# Redesigning a minibinder against a Serratia fertility inhibition protein

The target was a Serratia protein of the plasmid fertility inhibition factor family, or possibly one domain of it. Its binding site combined a largely nonpolar stretch of strands with a helical region bearing arginines and histidines.

Target sequence: MDQAISDTSESYIVIADRDKLLSAWRNTPNSIVPELSRGDESAWRRDRKFHEAEACFAIGAGNPVPLATPQWRFILDSGLPVPALGFIDGITRTIWLLANGAERFPVHTYHHRDAQLLQRGIGHRSASPIAVKTLFFQYAGAVLPRHLRYKAELKEPPKGA

Starting minibinder, 91 residues: MSKKEKKKRNKQLKEFLKTFKDQLDLMKDLLEVKAESEDEDEEDEEFERFIKQTKKYLKKMSVMLKTVGKNFPEYAEQVEELQKEYDKLFN

The two are predicted to dock like this:
Amino acid sequence: MDQAISDTSESYIVIADRDKLLSAWRNTPNSIVPELSRGDESAWRRDRKFHEAEACFAIGAGNPVPLATPQWRFILDSGLPVPALGFIDGITRTIWLLANGAERFPVHTYHHRDAQLLQRGIGHRSASPIAVKTLFFQYAGAVLPRHLRYKAELKEPPKGA
Amino acid sequence: MSKKEKKKRNKQLKEFLKTFKDQLDLMKDLLEVKAESEDEDEEDEEFERFIKQTKKYLKKMSVMLKTVGKNFPEYAEQVEELQKEYDKLFN
């Protein structure tokens, strides 16, 4: 089955490093979720939405979990320009992965520049940003963990690739 | 100057120098990302504004950096290194 990617899609995947993501998130001023961004496993597991993520992940391949979408925001903190790590979506999925010991995991963003910024700030040093369009072309080498696949699942690599 | 006042001053100076270094590293990263993405069709107004804000901050603080080097010899070597990094980015 072909994965249909919109011709206007500018989507990228960055392999986040646990420690870099936590450092950036914890150091973000004026977080809207400081109890999570500065929390630990116990705090994450107590979050009211944590059980929703756990239920979604427990379903497995029958319910592929969408990637989180972190995004840098550019703010002034008392006159100091700071990049601030936030999320368009996926805080709960992220704390579930962190609480379950993920050392690295894919995240999604829009635009090449945003992917480069994420790679520099939170990306695992052994990986580079991956354009989503190339994943369809390079299916035979599957670069994502199975539980983080896109909704339209590819079942076998193309023959004769 | 009292012992308490000297300790507070030294803490403030160390924080200033660390912040200046952090902003230099940020500017370097922003400029490298800008160079790597110059082929993109759309200008990102928020990104460009942030680069300008970071440059403006560093320019204002570079004046204070010189004053720190003149008035606090224990930091003169660190100030000189930061000044060299600043000059490399903007000259």

Initially, binder helices 1 and 2 lay against target F74, L76, L80, P81 and P83. Helix 1 also formed salt bridges with target R120, and the loop between these helices approached target H112 and D114.

Each variant was built on, and compared with, the best design so far, called the reference. All structures and outcomes were computed rather than measured.

## E40W

With E40W, binding was predicted to be poorer. In the binder's loop, E40 had donated no bulk to the nonpolar strands but had hydrogen-bonded to target H112. Tryptophan replaced its carboxylate with a large ring, which may have suited this polar spot less well, and the variant could not be placed reliably.

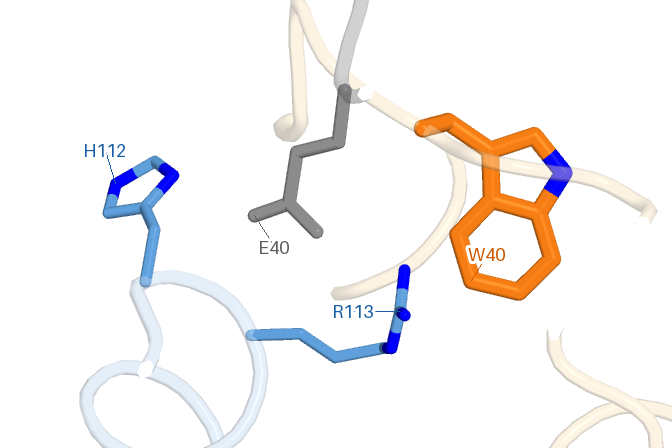
E40W near target H112 and R113, with the old side chain gray, the new one orange and target residues blue. Throughout, dashed lines are the polar contacts of just the one model drawn; only those that persist from model to model count as bonds in the text.

## E42P + F50A + K56E

This variant's affinity was estimated to be higher, and it became the reference. In the loop, P42 rested against target H111 and made a backbone hydrogen bond to R113, which E42 had only grazed. On helix 2, A50 kept target F74 and P81 but gave up V82 and P83, while position 56 remained without a steady contact.

Binder L26 gained target F74 and P81, and binder L30 gained F74, although binder T19, S37 and E40 lost contacts. Removing the phenyl ring may have let helix 1 settle closer, but no swap was tested alone.

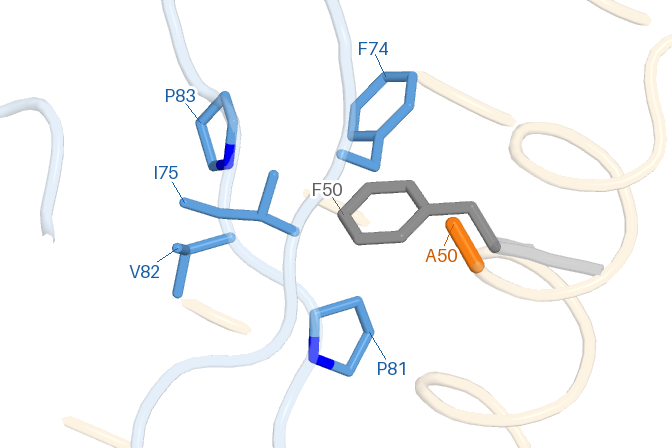
F50A with target F74, I75, P81, V82 and P83.

## K6G + S37T + D44N + Q83L

Benchmarked against the reference, this variant ranked higher for predicted binding and replaced it. On helix 1, S37 had hardly reached target R113, whereas T37 hydrogen-bonded to it and fitted against H112, R113 and Q116. In the loop, D44 had paired with target R113 but sat near the like charge of D114. Neutral N44 gave up that salt bridge and hydrogen-bonded to D114.

Binder E40 regained its bond to target H112, binder E38 and D41 lost contacts, and positions 6 and 83 had no steady ones. Added packing and relieved repulsion were both plausible contributors.

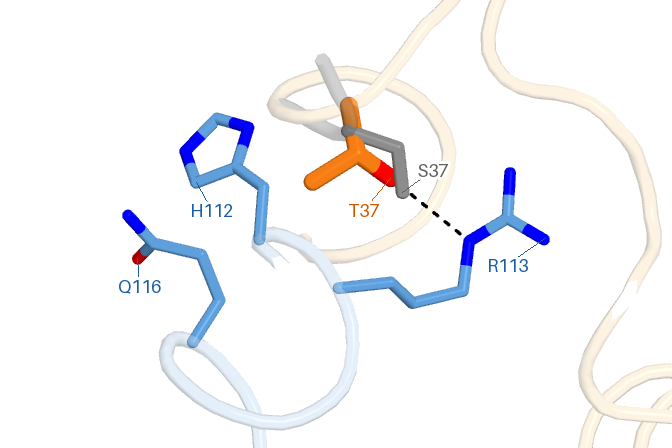
S37T with target H112, R113 and Q116, the old binder superimposed on the new placement.

## V33F + E46W + T54V + Y57L

Making these swaps sent predicted binding far down, leaving no dependable docking arrangement. Binder V33 had nestled against target L117 and R120, and binder E46 had bonded to target R73 and the backbone of F74. Further along helix 2, T54 had brushed target P81 and Y57 had covered target L80. The large rings at 33 and 46 may have crowded the interface.

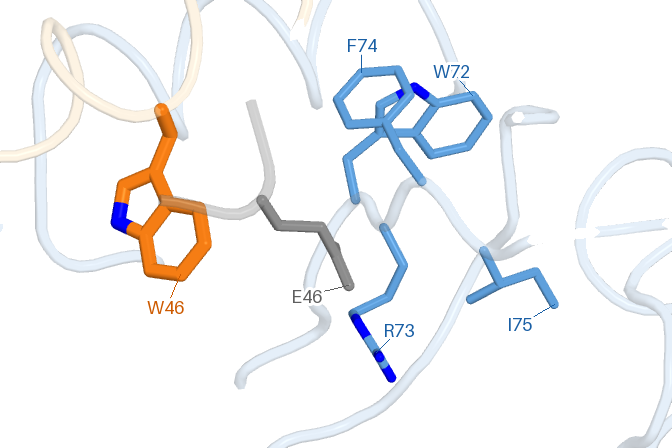
E46W with target W72, R73, F74 and I75, the variant superimposed on the earlier placement.

## N44Q + E46R + F47W + Y57T

With these swaps, computed affinity fell sharply, and the binder docked differently. All the edited positions lost their partners, including target D114 for binder N44, target L80 for binder Y57, and target F74, R113 and L117 for binder F47. Arginine at 46 put a positive charge where glutamate had paired with target R73, a possible source of repulsion.

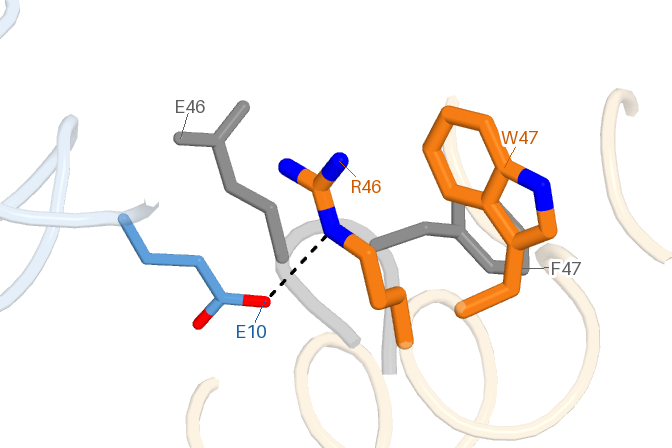
E46R + F47W with target E10, the old binder superimposed on the new placement.

## L26N + E32L + E36D + T37D

When helix 1 received these swaps, binding was predicted to be far poorer, and no trustworthy complex emerged. Binder L26 had offered a nonpolar surface to target F74 and P81, which asparagine would match poorly. Of the glutamates paired with target R120, binder E32 lost its charge and E36 was shortened. T37D also removed the threonine fitted against target H112, R113 and Q116.

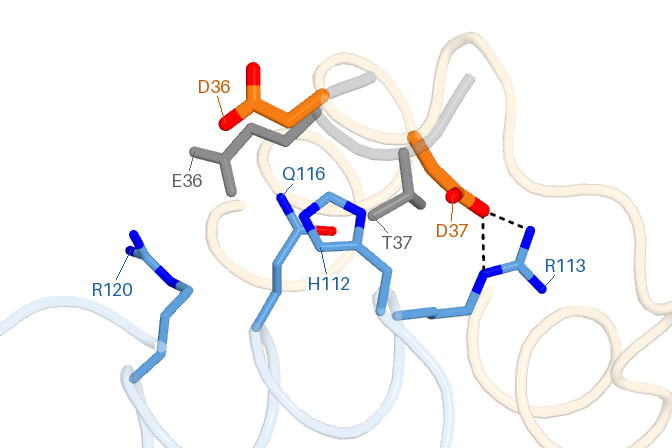
T37D + E36D with target H112, R113, Q116 and R120.

## T37E + E40N + P42W

This variant's affinity was estimated to be lower than the reference's. Binder T37 and E40 had both engaged target H112, while binder P42 by then only skimmed target R113. The binder took up another position in which none of the replacements held a contact, suggesting that this segment needed a close local fit.

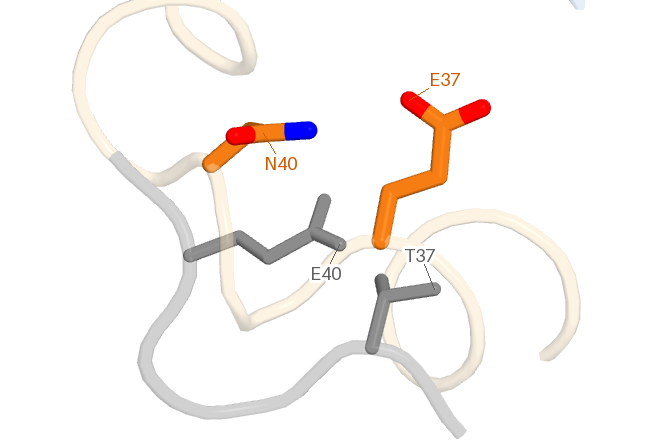
T37E + E40N, the old binder superimposed on the new placement, with no target residue near enough to draw.

## T37R + E43L + F47L

Set against the reference, this variant ranked lower for predicted binding. The binder relocated, with R37 grazing target I5, the previously free position 43 grazing target I5 and S9, and L47 holding no contact. Arginine at 37 may have been repelled by target R113, and leucine may have underfilled the space F47 had occupied among target F74, R113 and L117.

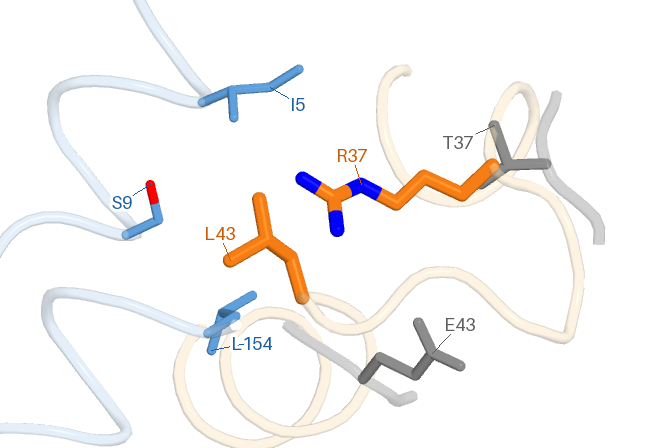
T37R + E43L with target I5, S9 and L154, the old binder superimposed on the new placement.

## E45L + E46Y + A50G

Making these helix 2 swaps lowered predicted binding. In a changed orientation, binder Y46 met target S9 instead of R73 and F74, and binder G50 merely brushed target H111, having left F74 and P81. Position 45 stayed unengaged. Besides the lost salt bridge at 46, glycine may have loosened the helix.

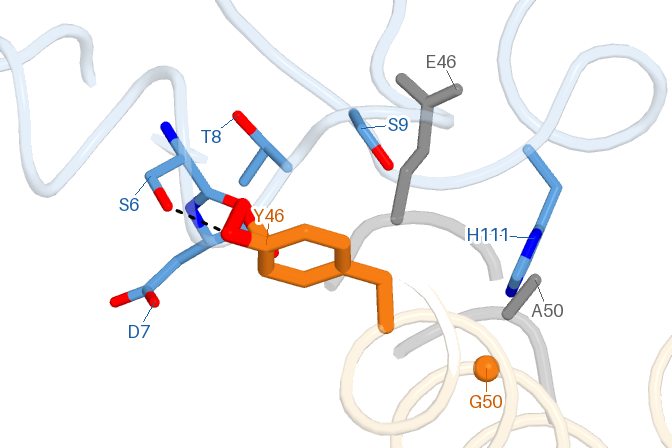
E46Y + A50G with target S6, D7, T8, S9 and H111, the old binder superimposed on the new placement.

## L30Y + V33Q + E40D + E46V

With these swaps, modelled affinity fell and the docking changed. Binder position 30 left target F74, its tyrosine lying against and hydrogen-bonding to target H112. Binder Q33, D40 and V46 kept none of their predecessors' contacts, losses that probably outweighed the new bond.

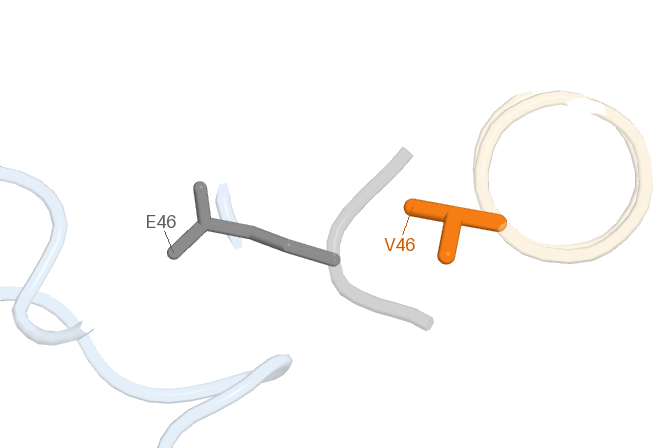
E46V, the old binder superimposed on the new placement, with no target residue near enough to draw.

## Q53I

When Q53I was made, binding was predicted to be better, and the variant became the reference. On helix 2, glutamine had contacted target P81, whereas isoleucine spanned both L76 and P81. A branched hydrocarbon probably suited this nonpolar patch better than an amide. Binder R49 also gained packing against target L76 and a hydrogen bond to the F74 backbone, and binder E32 added packing against target R120.

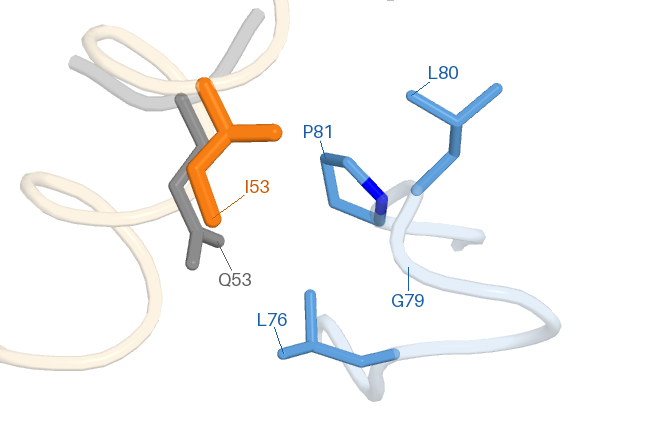
Q53I with target L76, G79, L80 and P81.

## K4F + L65H + Y86R

Compared with the new reference, this variant ranked far lower for predicted binding. None of these positions steadily touched the target before or after, so their contacts did not explain the result. The binder nevertheless shifted, losing the hydrogen bond from E40 to target H112 and the contacts of binder R49. L65H or Y86R may have disturbed packing among the binder's own helices.

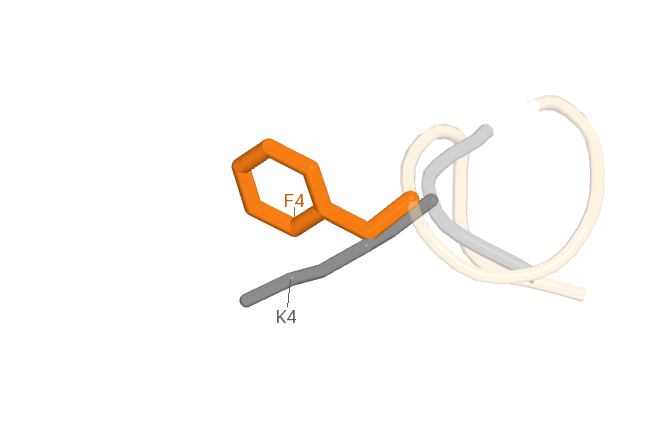
K4F, the old binder superimposed on the new placement, with no target residue near enough to draw.

## E32L + V33A + E36I + E48R

Introducing these swaps drove predicted binding far down. Binder E32, V33 and E36 had gathered around target R120, while binder E48 on helix 2 had formed a salt bridge with target R113. All were disengaged in the rearranged complex, consistent with a need for acidic partners opposite these arginines.

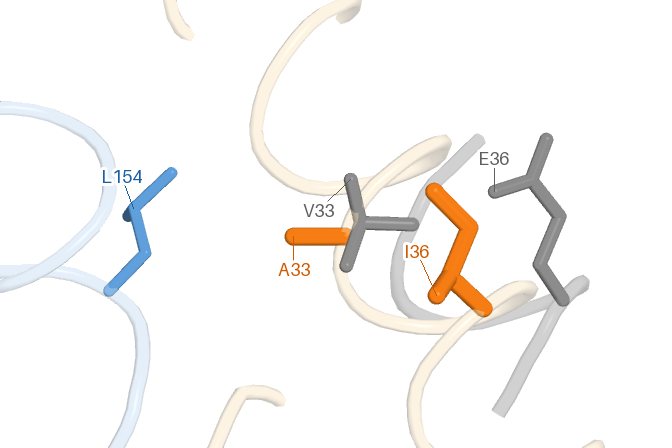
V33A + E36I with target L154, the old binder superimposed on the new placement.

## Q23I + K34E + E36T + E48K

With these swaps, expected affinity dropped steeply, and the binder's placement was uncertain. On helix 1, Q23 had lain against target L80 and hydrogen-bonded to the P81 backbone, a bond that isoleucine's side chain could not make. Binder K34 had only grazed target R113. E36T and E48K removed the acids paired with target R120 and R113, which probably added to the cost.

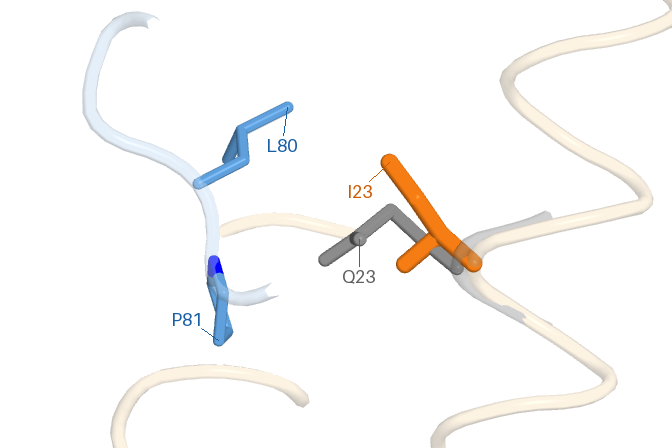
Q23I with target L80 and P81, the variant superimposed on the earlier placement.

## L30D + R49K + T54A

Once these swaps were made, binding was predicted to be much poorer. Binder L30 had contacted target F74, binder R49 target F74 and L76, and binder T54, faintly, target P81. In the reoriented binder, D30 formed a salt bridge with target R113, A54 leaned on the same arginine, and K49 had no partner. A charge was probably unwelcome beside the ring of target F74, and the new salt bridge did not rescue the variant.

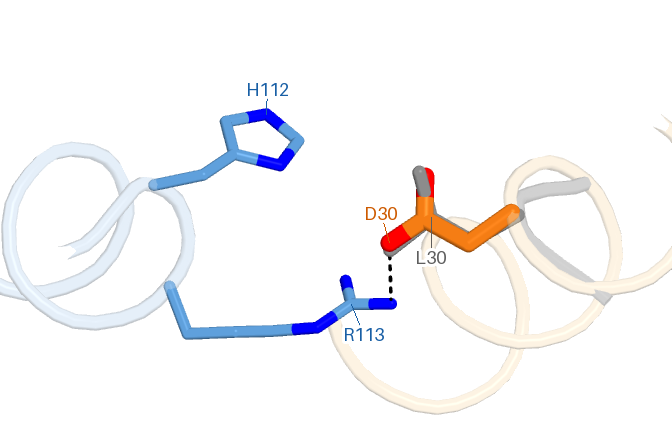
L30D with target H112 and R113, the old binder superimposed on the new placement.

## E40R

The E40R variant's affinity was estimated to be lower than the reference's. Binder E40 had hydrogen-bonded to target H112 and the R113 backbone, whereas arginine held no contact and the binder sat differently. Together with E40W, this suggested that the loop benefited from a hydrogen-bond acceptor here, which neither replacement side chain supplied.

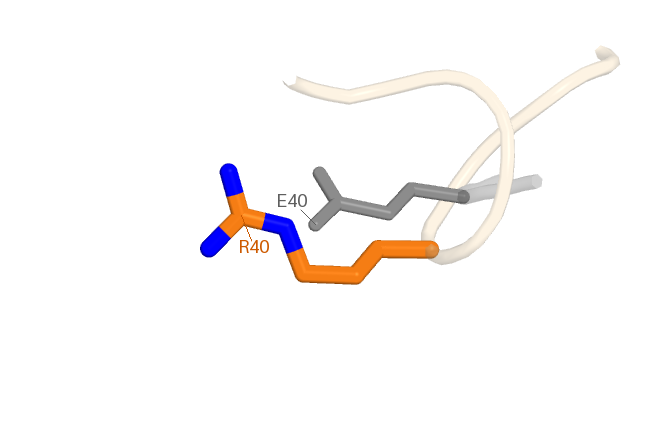
E40R, the old binder superimposed on the new placement, with no target residue near enough to draw.

## Q23N + E46Y + F47L + I53T

Benchmarked against the reference, this variant ranked far lower for predicted binding. In a different arrangement, binder N23 lost target L80 and P81, binder Y46 moved to target S11, H108 and Y110, and binder L47 scarcely reached target S9. Binder T53 exchanged target L76 and P81 for a backbone hydrogen bond to R73. Several holds on the strands had apparently been weakened together.

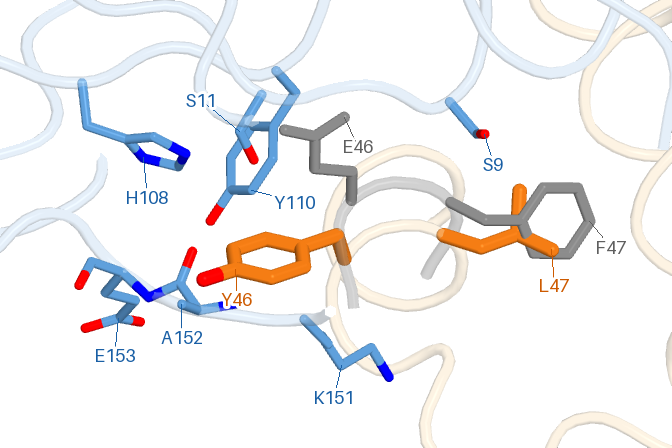
E46Y + F47L with target residues including S9, S11, H108 and Y110, the old binder superimposed on the new placement.

## Q23N + L30N + E46A + F47M

Making these swaps greatly reduced predicted binding. The binder moved, leaving N23 and A46 without partners, N30 hydrogen-bonded to target T8, and M47 just touching target S9. Binder L30, E46 and F47 had all contacted target F74, so dismantling that cluster was a plausible cause.

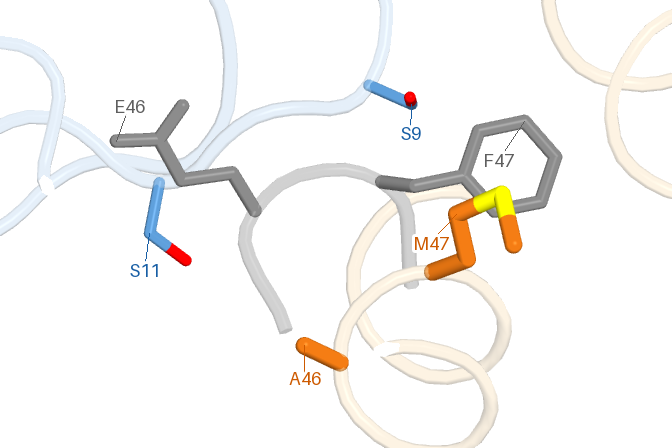
F47M + E46A with target S9 and S11, the old binder superimposed on the new placement.

## The final design

The best design was the reference established by Q53I, carrying K6G + S37T + E42P + D44N + F50A + Q53I + K56E + Q83L. Its predicted binding was far better than the starting design's, and its interface was modelled with confidence.

Final sequence: MSKKEGKKRNKQLKEFLKTFKDQLDLMKDLLEVKAETEDEDPENEEFERAIKITKEYLKKMSVMLKTVGKNFPEYAEQVEELLKEYDKLFN

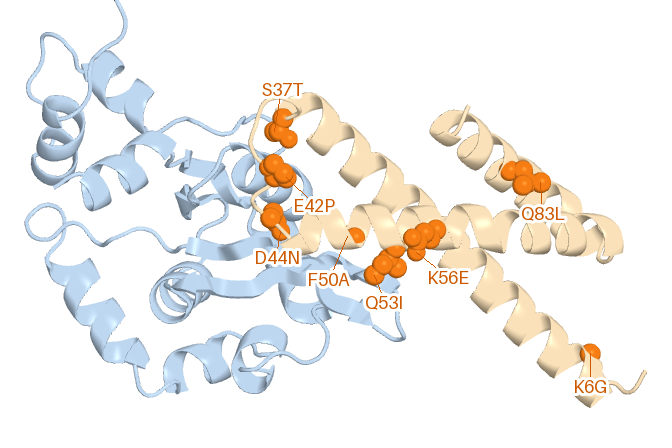
The final complex, with the target pale blue, the binder pale orange and side chains that differ from the start as orange spheres.

## What the target wanted from a binder

Over target F74, L76, L80 and P81, the predictions favored a nonpolar binder face made of L26, L30, F47, a small alanine at 50, I53 and Y57. Binder Q23 and R49 added hydrogen bonds to the target backbone. Only Q53I was shown to help on its own, since the other gains came in groups.

Elsewhere they favored matched charges and hydrogen bonds. Acids at binder 29, 32 and 36 faced target R120, with compact V33 alongside, while binder E46 paired with target R73 and binder E48 with target R113. Binder T37 and E40 engaged target H112 and R113, and neutral N44 suited target D114.

The predictions disfavored tryptophan or arginine at binder position 40. They also disfavored combinations that removed or reversed the helical acids, replaced F47, put polar residues at 26 or 30, or altered L65 and Y86, which may have supported the binder's fold from outside the interface.